# Antibody side chains against an Oligoflexus response regulator

The target is a response regulator from Oligoflexus, possibly a single domain of it.

Target sequence: MAEPQRFAILIVDDEQDLCESLAYVLEDFGFETSTATTTAQAYHQIMNGRVDIVLSDVRMPGENGVEMIRRVRKQKPHEPVFILMTGFTDISEKDALAAGAEVMLRKPVKLEQLQVLLERIRKQLQEKAPA

Starting antibody Fv, with each chain numbered sequentially: VH: EVKLHQSGAELVNPGASVKISCKAPGYTSPFYYLEWVKQRPGHGLEWIGEIFTLDSDTNYNEKFKDKATFTADTSSNTAYMQLSSLTSDDSAVYYCAKDTADYWGQGTTVTVSS VL: DIELTQSPSSMYASLGERVTITCKASQDIGGAVNWFQQKPGKSPKTLIYHADKLDDGVPSRFSGSGSGQDYSLIISSLEFEDMGIYYCLQRYQLPMTFGGGTKLELK

Predicted complex (target, then binder):
């Protein structure tokens, strides 16, 4: 049976319970979800599977989210779309955008704000789909 | 140099309102956060507040909460600030700025006549 | 609100001189400081972001340093085009606040 053509979101955060909670919400928004608790797991999934959007915390043990984007962009210059979540004392927003993030959302992230942003990105991805 | 384009100078009467626009070039990414800043001679720079343009969520500096109102039109990549109940203290240059003040508009001078 | 105190408020300096402008915050702001240059009739231009990172296209004679509550902008060898007003901005918490500015003039 053909599955709906839902875009895939990878959720990256070192707290598993947070990843699971966001996955539930994002599936209700109409996305297929997967989770990773390290940037290494996230990188592997991005390179070996279909990931359209990454929703990641910036601050994680070891490699941060911005460093992960730089690694991905060496291999995939235009995909996936990266959305970062940050506190004010985290890495520079300028550095994140230069690395290839679409946006850095400031914590605490409101679910309504996230839903509006993801709907805009969904429309952009639909418009860019090749025939 | 990235440029935000602001509406032109305004000469207005006390008690009136004015609406300043701030537009990103059509080929740039949409705004997300947009800041507004006031500059008067002798008072330096003051942060008025910000808007998240996709859902129009706003954060106002309490000093300006009853003075400024932010709106945005994402289809035209344009944000607006309305200033109400104008007094001589509102005579200033007003800037919009994107990406936490990394990109600035050229400024809009508002002059409140006596 | 976090208060930023810039020093000095104005100064004169000679070409080639090392210039230091300071910005002291009323609390620890974790390096969340930007520095701007504003020339007469122009909008502000970013020089330094996140305390010590040089913005693209800014001459290497500009640098930033500091941590906690104490931050500095340094011009290693003053040039004619460096005249203007310099501001710090904290982005640690809302409302964002600016320092009072430092007007730099040539002797």
């Amino acid at each position: 049976m053909a599955e709906p053509q839902r875009f895939a979101i990878l959720i990256v955060d070192d707290e598993q319970d947070l990843c699971e909670s966001l996955a539930y919400v994002l599936e209700d928004f109409g996305f297929e979800t997967s989770t990773a608790t390290t940037t290494a797991q996230a990188y592997h999934q991005i390179m070996n599977g279909r990931v359209d959007i990454v929703l990641s915390d910036v601050r994680m043990p070891g490699e941060n989210g911005v460093e992960m984007i730089r690694r991905v962009r060496k291999q995939k210059p235009h995909e996936p779309v990266f959305i970062l979540m940050t506190g004010f004392t985290d890495i520079s927003e300028k550095d994140a955008l230069a690395a290839g993030a679409e946006v850095m959302l400031r914590k605490p992230v409101k679910l309504e704000q996230l839903q509006v942003l993801l709907e805009r990105i969904r429309k952009q991805l639909q418009e860019k789909a090749p025939a | 140099e990235v440029k935000l384009h602001q509406s032109g100078a305004e000469l207005v009467n006390p008690g009136a309102s004015v609406k300043i626009s701030c537009k990103a070039p059509g080929y740039t990414s949409p705004f997300y956060y947009l800041e507004w800043v006031k500059q008067r001679p002798g008072h330096g720079l003051e942060w008025i507040g910000e808007i998240f343009t996709l859902d129009s969520d706003t954060n106002y500096n309490e000093k300006f909460k009853d003075k400024a109102t932010f709106t945005a039109d994402t289809s035209s990549n344009t944000a607006y600030m309305q200033l109400s109940s104008l007094t001589s203290d509102d005579s200033a240059v007003y800037y919009c700025a994107k990406d936490t003040a990394d990109y600035w508009g050229q400024g809009t001078t508002v002059t409140v006549s006596s | 609100d976090i208060e930023l105190t810039q020093s000095p408020s104005s100064m004169y300096a000679s070409l080639g001189e090392r210039v230091t402008i300071t910005c002291k915050a009323s609390q620890d702001i974790g390096g969340a400081v930007n520095w701007f240059q504003q020339k007469p009739g122009k909008s502000p231009k970013t020089l330094i972001y996140h305390a010590d990172k040089l913005d693209d296209g800014v001459p290497s004679r500009f640098s930033g340093s500091g941590s906690g509550q104490d931050y500095s902008l340094i011009i290693s060898s003053l040039e004619f085009e460096d005249m203007g007003i310099y501001y710090c901005l904290q982005r640690y918490q809302l409302p964002m606040t600016f320092g009072g500015g430092t007007k730099l003039e040539l002797k």

Every structure here is a computed model, and every binding outcome is a prediction from those models rather than a measurement.

## The heavy-chain CDR1 tyrosines

The first variant combines heavy-chain Y32E in CDR1 with D102E in CDR3, and it ranks far lower than the starting design, our reference. Heavy-chain Tyr32 hydrogen-bonds to target Glu102 and lies against that residue, Val103 and Leu117, while heavy-chain Asp102 only grazes target Lys94. The variant cannot be placed reliably, so its contacts are unknown. Swapping a ring for an acid beside a target acid is a plausible problem, though the two substitutions cannot be separated.

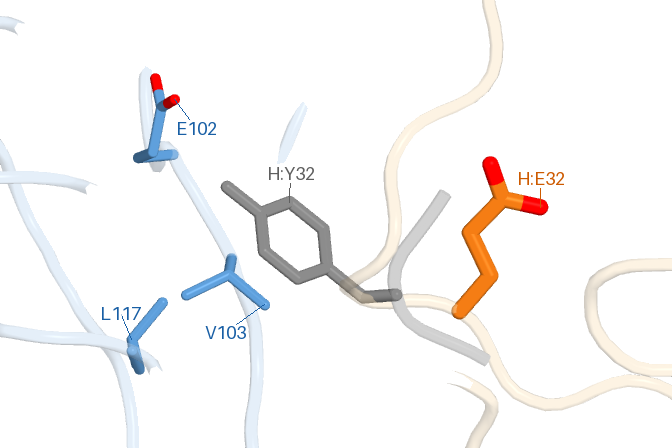
Heavy-chain Y32E near target Glu102, Val103 and Leu117, with the old side chain in gray, the new one in orange and target residues in blue. The close-ups each come from a single predicted structure, whose polar contacts are dashed; the text goes by what most predictions agree on, which may be fewer bonds.

Heavy-chain Y33T with light-chain Y92D, in CDR3, comes out far behind in the prediction. In the reference, heavy-chain Tyr33 rests on target Arg106 and hydrogen-bonds to its backbone, and light-chain Tyr92 touches target Thr89. No trustworthy pose emerges. Both replacements are much shorter than tyrosine and may be unable to reach those partners.

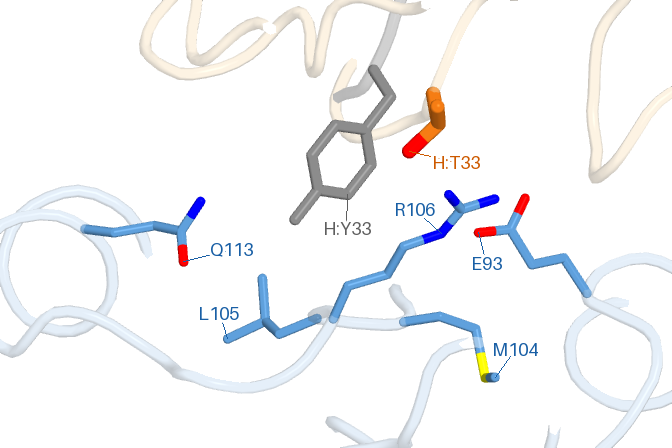
Heavy-chain Y33T with target Glu93, Met104, Leu105, Arg106 and Gln113.

## Salt bridges and the rim

With heavy-chain E35I in CDR1 and light-chain D55S in CDR2, predicted affinity is lower. The original acids form salt bridges, heavy-chain Glu35 with target Arg106 and light-chain Asp55 with target Lys94. Neutral side chains cannot supply those charge pairs, but with two changes and an uncertain pose, neither bridge is shown to be essential.

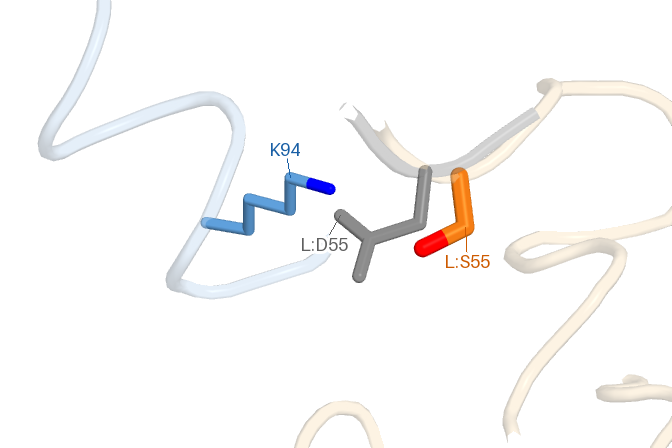
Light-chain D55S beside target Lys94.

Pairing heavy-chain P30I with light-chain A32K, each in its chain's CDR1, has a strongly negative predicted effect. Heavy-chain Pro30 sits against target Arg120, and light-chain Ala32 just brushes target Phe88. The model settles on no dependable arrangement. Losing proline's rigidity could loosen its loop, or the long, charged lysine could crowd a spot that suits alanine.

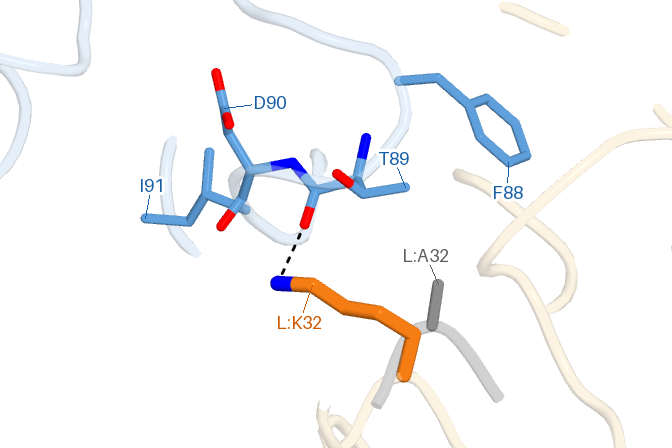
Light-chain A32K near target Phe88, Thr89, Asp90 and Ile91.

## Heavy-chain CDR2 and the CDR1 loops

Heavy-chain F52L, alone in CDR2, reduces predicted binding. Heavy-chain Phe52 bridges two structural elements of the target, touching Leu105 on a strand and Gln113 on a helix. The leucine variant has no reliable pose. Since both side chains are hydrophobic, the likely difference is the ring's reach and flat shape.

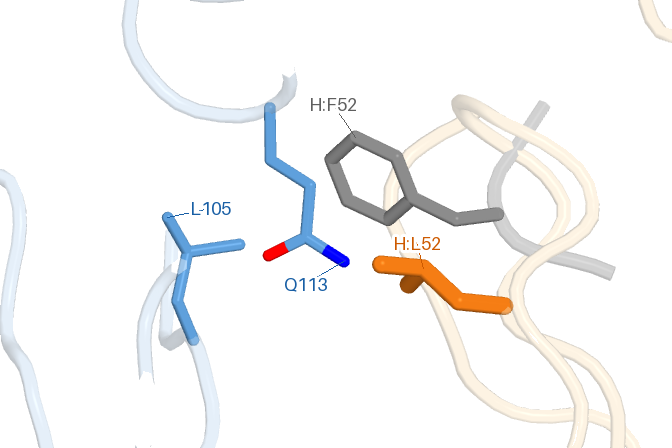
Heavy-chain F52L with target Leu105 and Gln113.

Light-chain G30H in CDR1 ranks lower. This glycine makes no consistent contact with the target, and the histidine variant cannot be positioned with confidence, so contacts do not explain the result. Glycine may permit a loop shape that histidine disfavors.

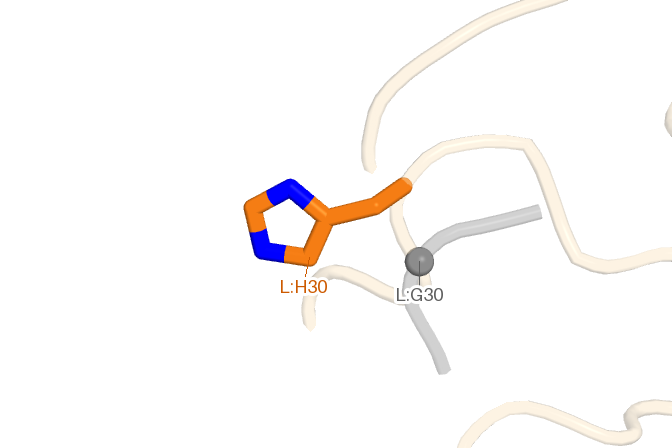
Light-chain G30H, with no target residue near enough to draw.

When heavy-chain Y33S and F52L come together, predicted affinity is much lower. The pair removes the tyrosine on target Arg106 and the phenylalanine on target Leu105 and Gln113, and the resulting pose is uncertain. The drop exceeds that of F52L alone, suggesting that serine adds a cost, perhaps by leaving this stretch of strand uncovered.

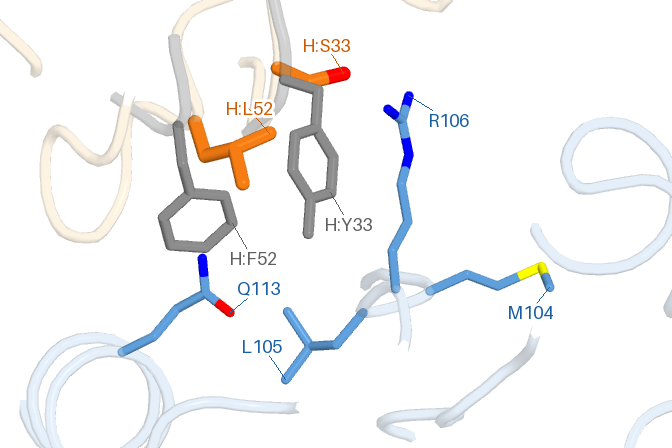
Heavy-chain Y33S and F52L, overlaid on the earlier design's pose, with target Met104, Leu105, Arg106 and Gln113.

## The CDR3 loops

Heavy-chain D99I and light-chain M96F, both in CDR3 loops, together have a strongly positive predicted effect. Heavy-chain Asp99 touches target Leu97 but also sits close to the like-charged target Glu93, whereas isoleucine makes no lasting target contact. Light-chain Met96 only skims target Arg106, while phenylalanine settles against target Phe88.

Nearby, heavy-chain Lys98 gains a salt bridge to target Glu93, heavy-chain Ala101 meets the same residue, and light-chain His50 reaches target Thr89. Light-chain Tyr49 loses target Lys94, and light-chain Lys53 loses its bridge to target Asp95. Relieved repulsion and new aromatic packing are both reasonable explanations, and neither is tested alone. This variant becomes the reference.

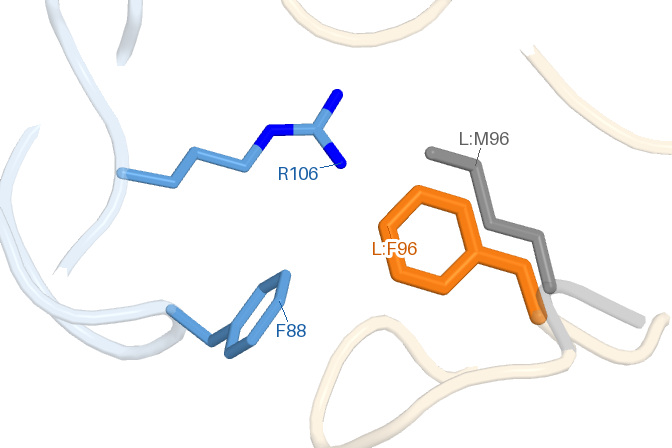
Light-chain M96F with target Phe88 and Arg106.

## The target helix around Gln113

Heavy-chain D55N in CDR2 improves predicted binding. The aspartate makes only glancing contact with target Gln113, while asparagine lies against target Val116. Heavy-chain Leu54 also reaches that valine, heavy-chain Tyr33 picks up target Leu105, and heavy-chain Asp57 gains a hydrogen bond to target Gln113. An amide of similar size is easier to bury than a charged carboxylate, which may let the loop sit closer to the helix. D55N is carried into the reference.

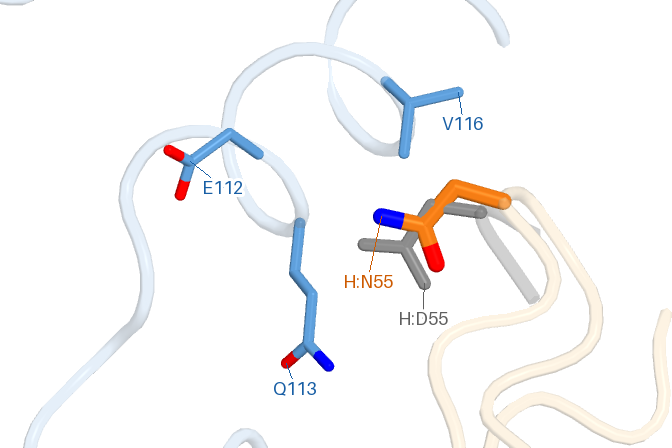
Heavy-chain D55N beside target Glu112, Gln113 and Val116.

On this updated reference, heavy-chain F52L ranks far lower. Leucine keeps target Gln113 but gives up the phenylalanine's contact with target Leu105, and the pose shifts. Heavy-chain Tyr32 loses its hydrogen bond and packing with target Glu102, along with target Val103. Contacts appear elsewhere, including heavy-chain Phe31 with target Val103 and light-chain Leu94 with target Phe88, but evidently do not compensate. The ring at heavy-chain position 52 seems to help orient the whole antibody.

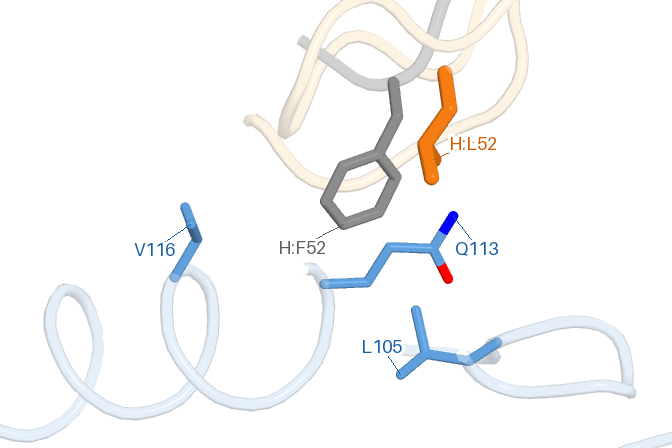
Heavy-chain F52L with target Leu105, Gln113 and Val116.

## Around target Glu102 and Glu93

Predicted binding is greatly reduced by heavy-chain Y32K with E35Q. Of the tyrosine's partners, target Glu102, Val103 and Leu117, lysine retains only the valine, forming no salt bridge with the glutamate. Heavy-chain position 35 by now only grazes target Arg106, as either glutamate or glutamine. The light chain gains contacts with target Phe88, but heavy-chain Tyr33 loses target Leu105 and heavy-chain Tyr103 loses target Leu97. Variants with either charge at heavy-chain position 32 have fallen behind, which suggests that the ring matters, although neither is a single substitution.

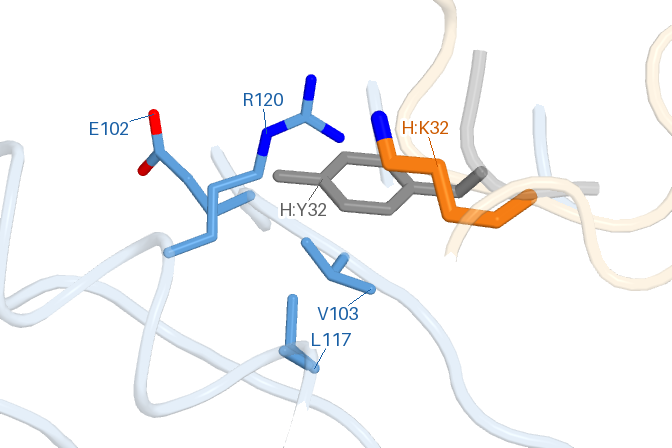
Heavy-chain Y32K near target Glu102, Val103, Leu117 and Arg120.

Heavy-chain T100K in CDR3, with light-chain G30L, comes out behind in the prediction. The threonine hydrogen-bonds to target Glu93, whereas lysine merely lies against it despite its complementary charge. The light-chain leucine adds only a faint touch on target Thr89, and heavy-chain Tyr103 loses target Leu97. The missing hydrogen bond may be responsible, but so may the glycine's removal, since G30H alone also ranks lower.

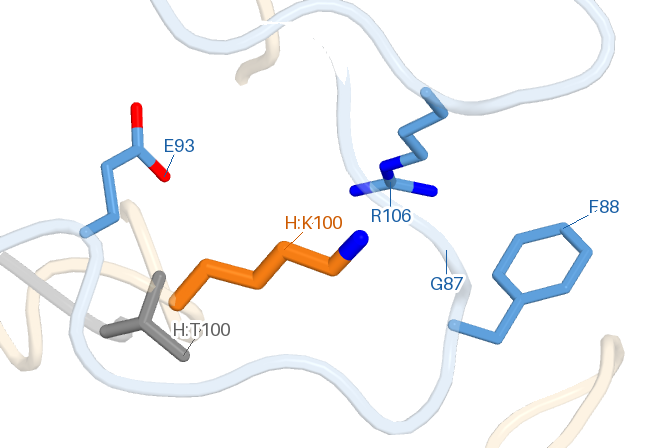
Heavy-chain T100K with target Gly87, Phe88, Glu93 and Arg106.

## Light-chain CDR2

Heavy-chain F31L in CDR1, together with light-chain D55Q, gives higher predicted affinity. Neither side chain at heavy-chain position 31 holds a stable target contact. Light-chain Asp55 has a salt bridge to target Lys94, while glutamine rests on that lysine and hydrogen-bonds to target Ser92 and Asp95. Its longer, neutral amide can both donate and accept hydrogen bonds, which may suit this mixed-charge patch.

Heavy-chain Ser29 also gains a hydrogen bond to target Glu102, and heavy-chain Asp102 closes on target Lys94. However, heavy-chain Asn55 loses target Val116, and heavy-chain Asp57 approaches the like-charged target Glu112. The credit belongs to the pair, and both substitutions join the reference.

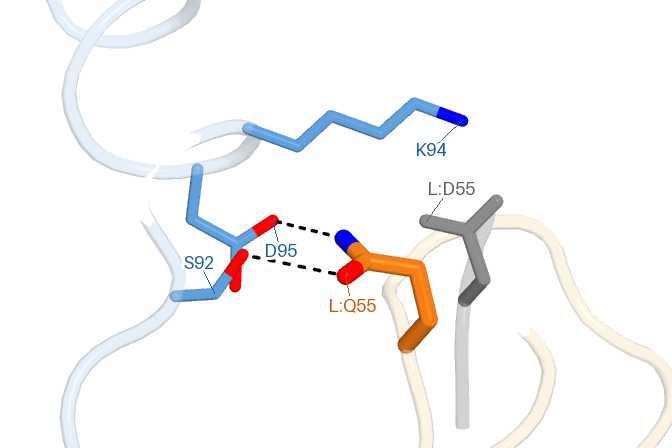
Light-chain D55Q with target Ser92, Lys94 and Asp95.

Light-chain H50S leaves predicted binding essentially unchanged. Histidine hydrogen-bonds to target Thr89 and leans on it and on target Asp90, while serine offers just a hydrogen bond to that threonine's backbone. Heavy-chain Tyr33 gains a hydrogen bond to target Gln113, light-chain Asp56 meets target Asp95, and light-chain Lys53 loses target Asp90. These exchanges apparently balance, and the reference keeps histidine.

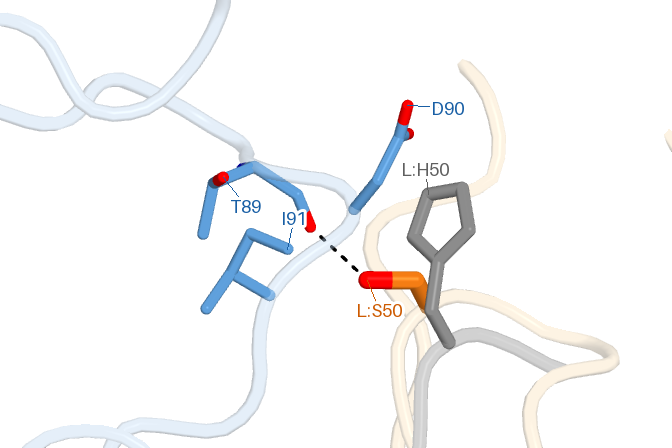
Light-chain H50S beside target Thr89, Asp90 and Ile91.

## What this target wants from a binder

The best design carries heavy-chain F31L, D55N and D99I with light-chain D55Q and M96F. It ranks far higher than the start, and its interface is modeled with confidence.

Final sequence: VH: EVKLHQSGAELVNPGASVKISCKAPGYTSPLYYLEWVKQRPGHGLEWIGEIFTLNSDTNYNEKFKDKATFTADTSSNTAYMQLSSLTSDDSAVYYCAKITADYWGQGTTVTVSS VL: DIELTQSPSSMYASLGERVTITCKASQDIGGAVNWFQQKPGKSPKTLIYHADKLQDGVPSRFSGSGSGQDYSLIISSLEFEDMGIYYCLQRYQLPFTFGGGTKLELK

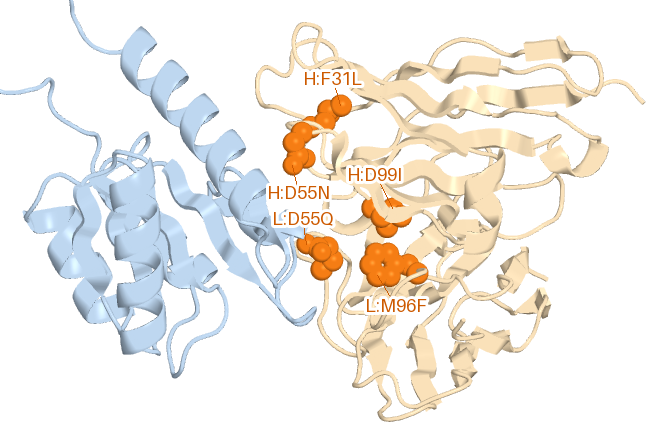
The whole final complex, with the target in pale blue, the binder in pale orange and side chains that differ from the start as orange spheres.

The predictions favor aromatic coverage of the target strand from Val103 to Arg106 and the neighboring helix. Heavy-chain Tyr32, Tyr33 and Phe52 provide it, with the most direct evidence for Phe52. In the final model, heavy-chain Glu50 and Asp57 add salt bridges to target Arg106 and Lys110.

Target Glu93 appears to want a nearby positive charge and a hydrogen-bond donor, supplied by heavy-chain Lys98 and Thr100, without an acid at heavy-chain position 99. Neutral amides are favored over aspartate at heavy-chain position 55 and, in combination with heavy-chain F31L, at light-chain position 55. Light-chain Phe96 is supported only alongside heavy-chain Ile99, while light-chain position 50 accepts histidine or serine.

The predictions argue against shrinking the three heavy-chain rings, adding bulk at light-chain Gly30, or assuming that a lysine near a target acid will form a salt bridge.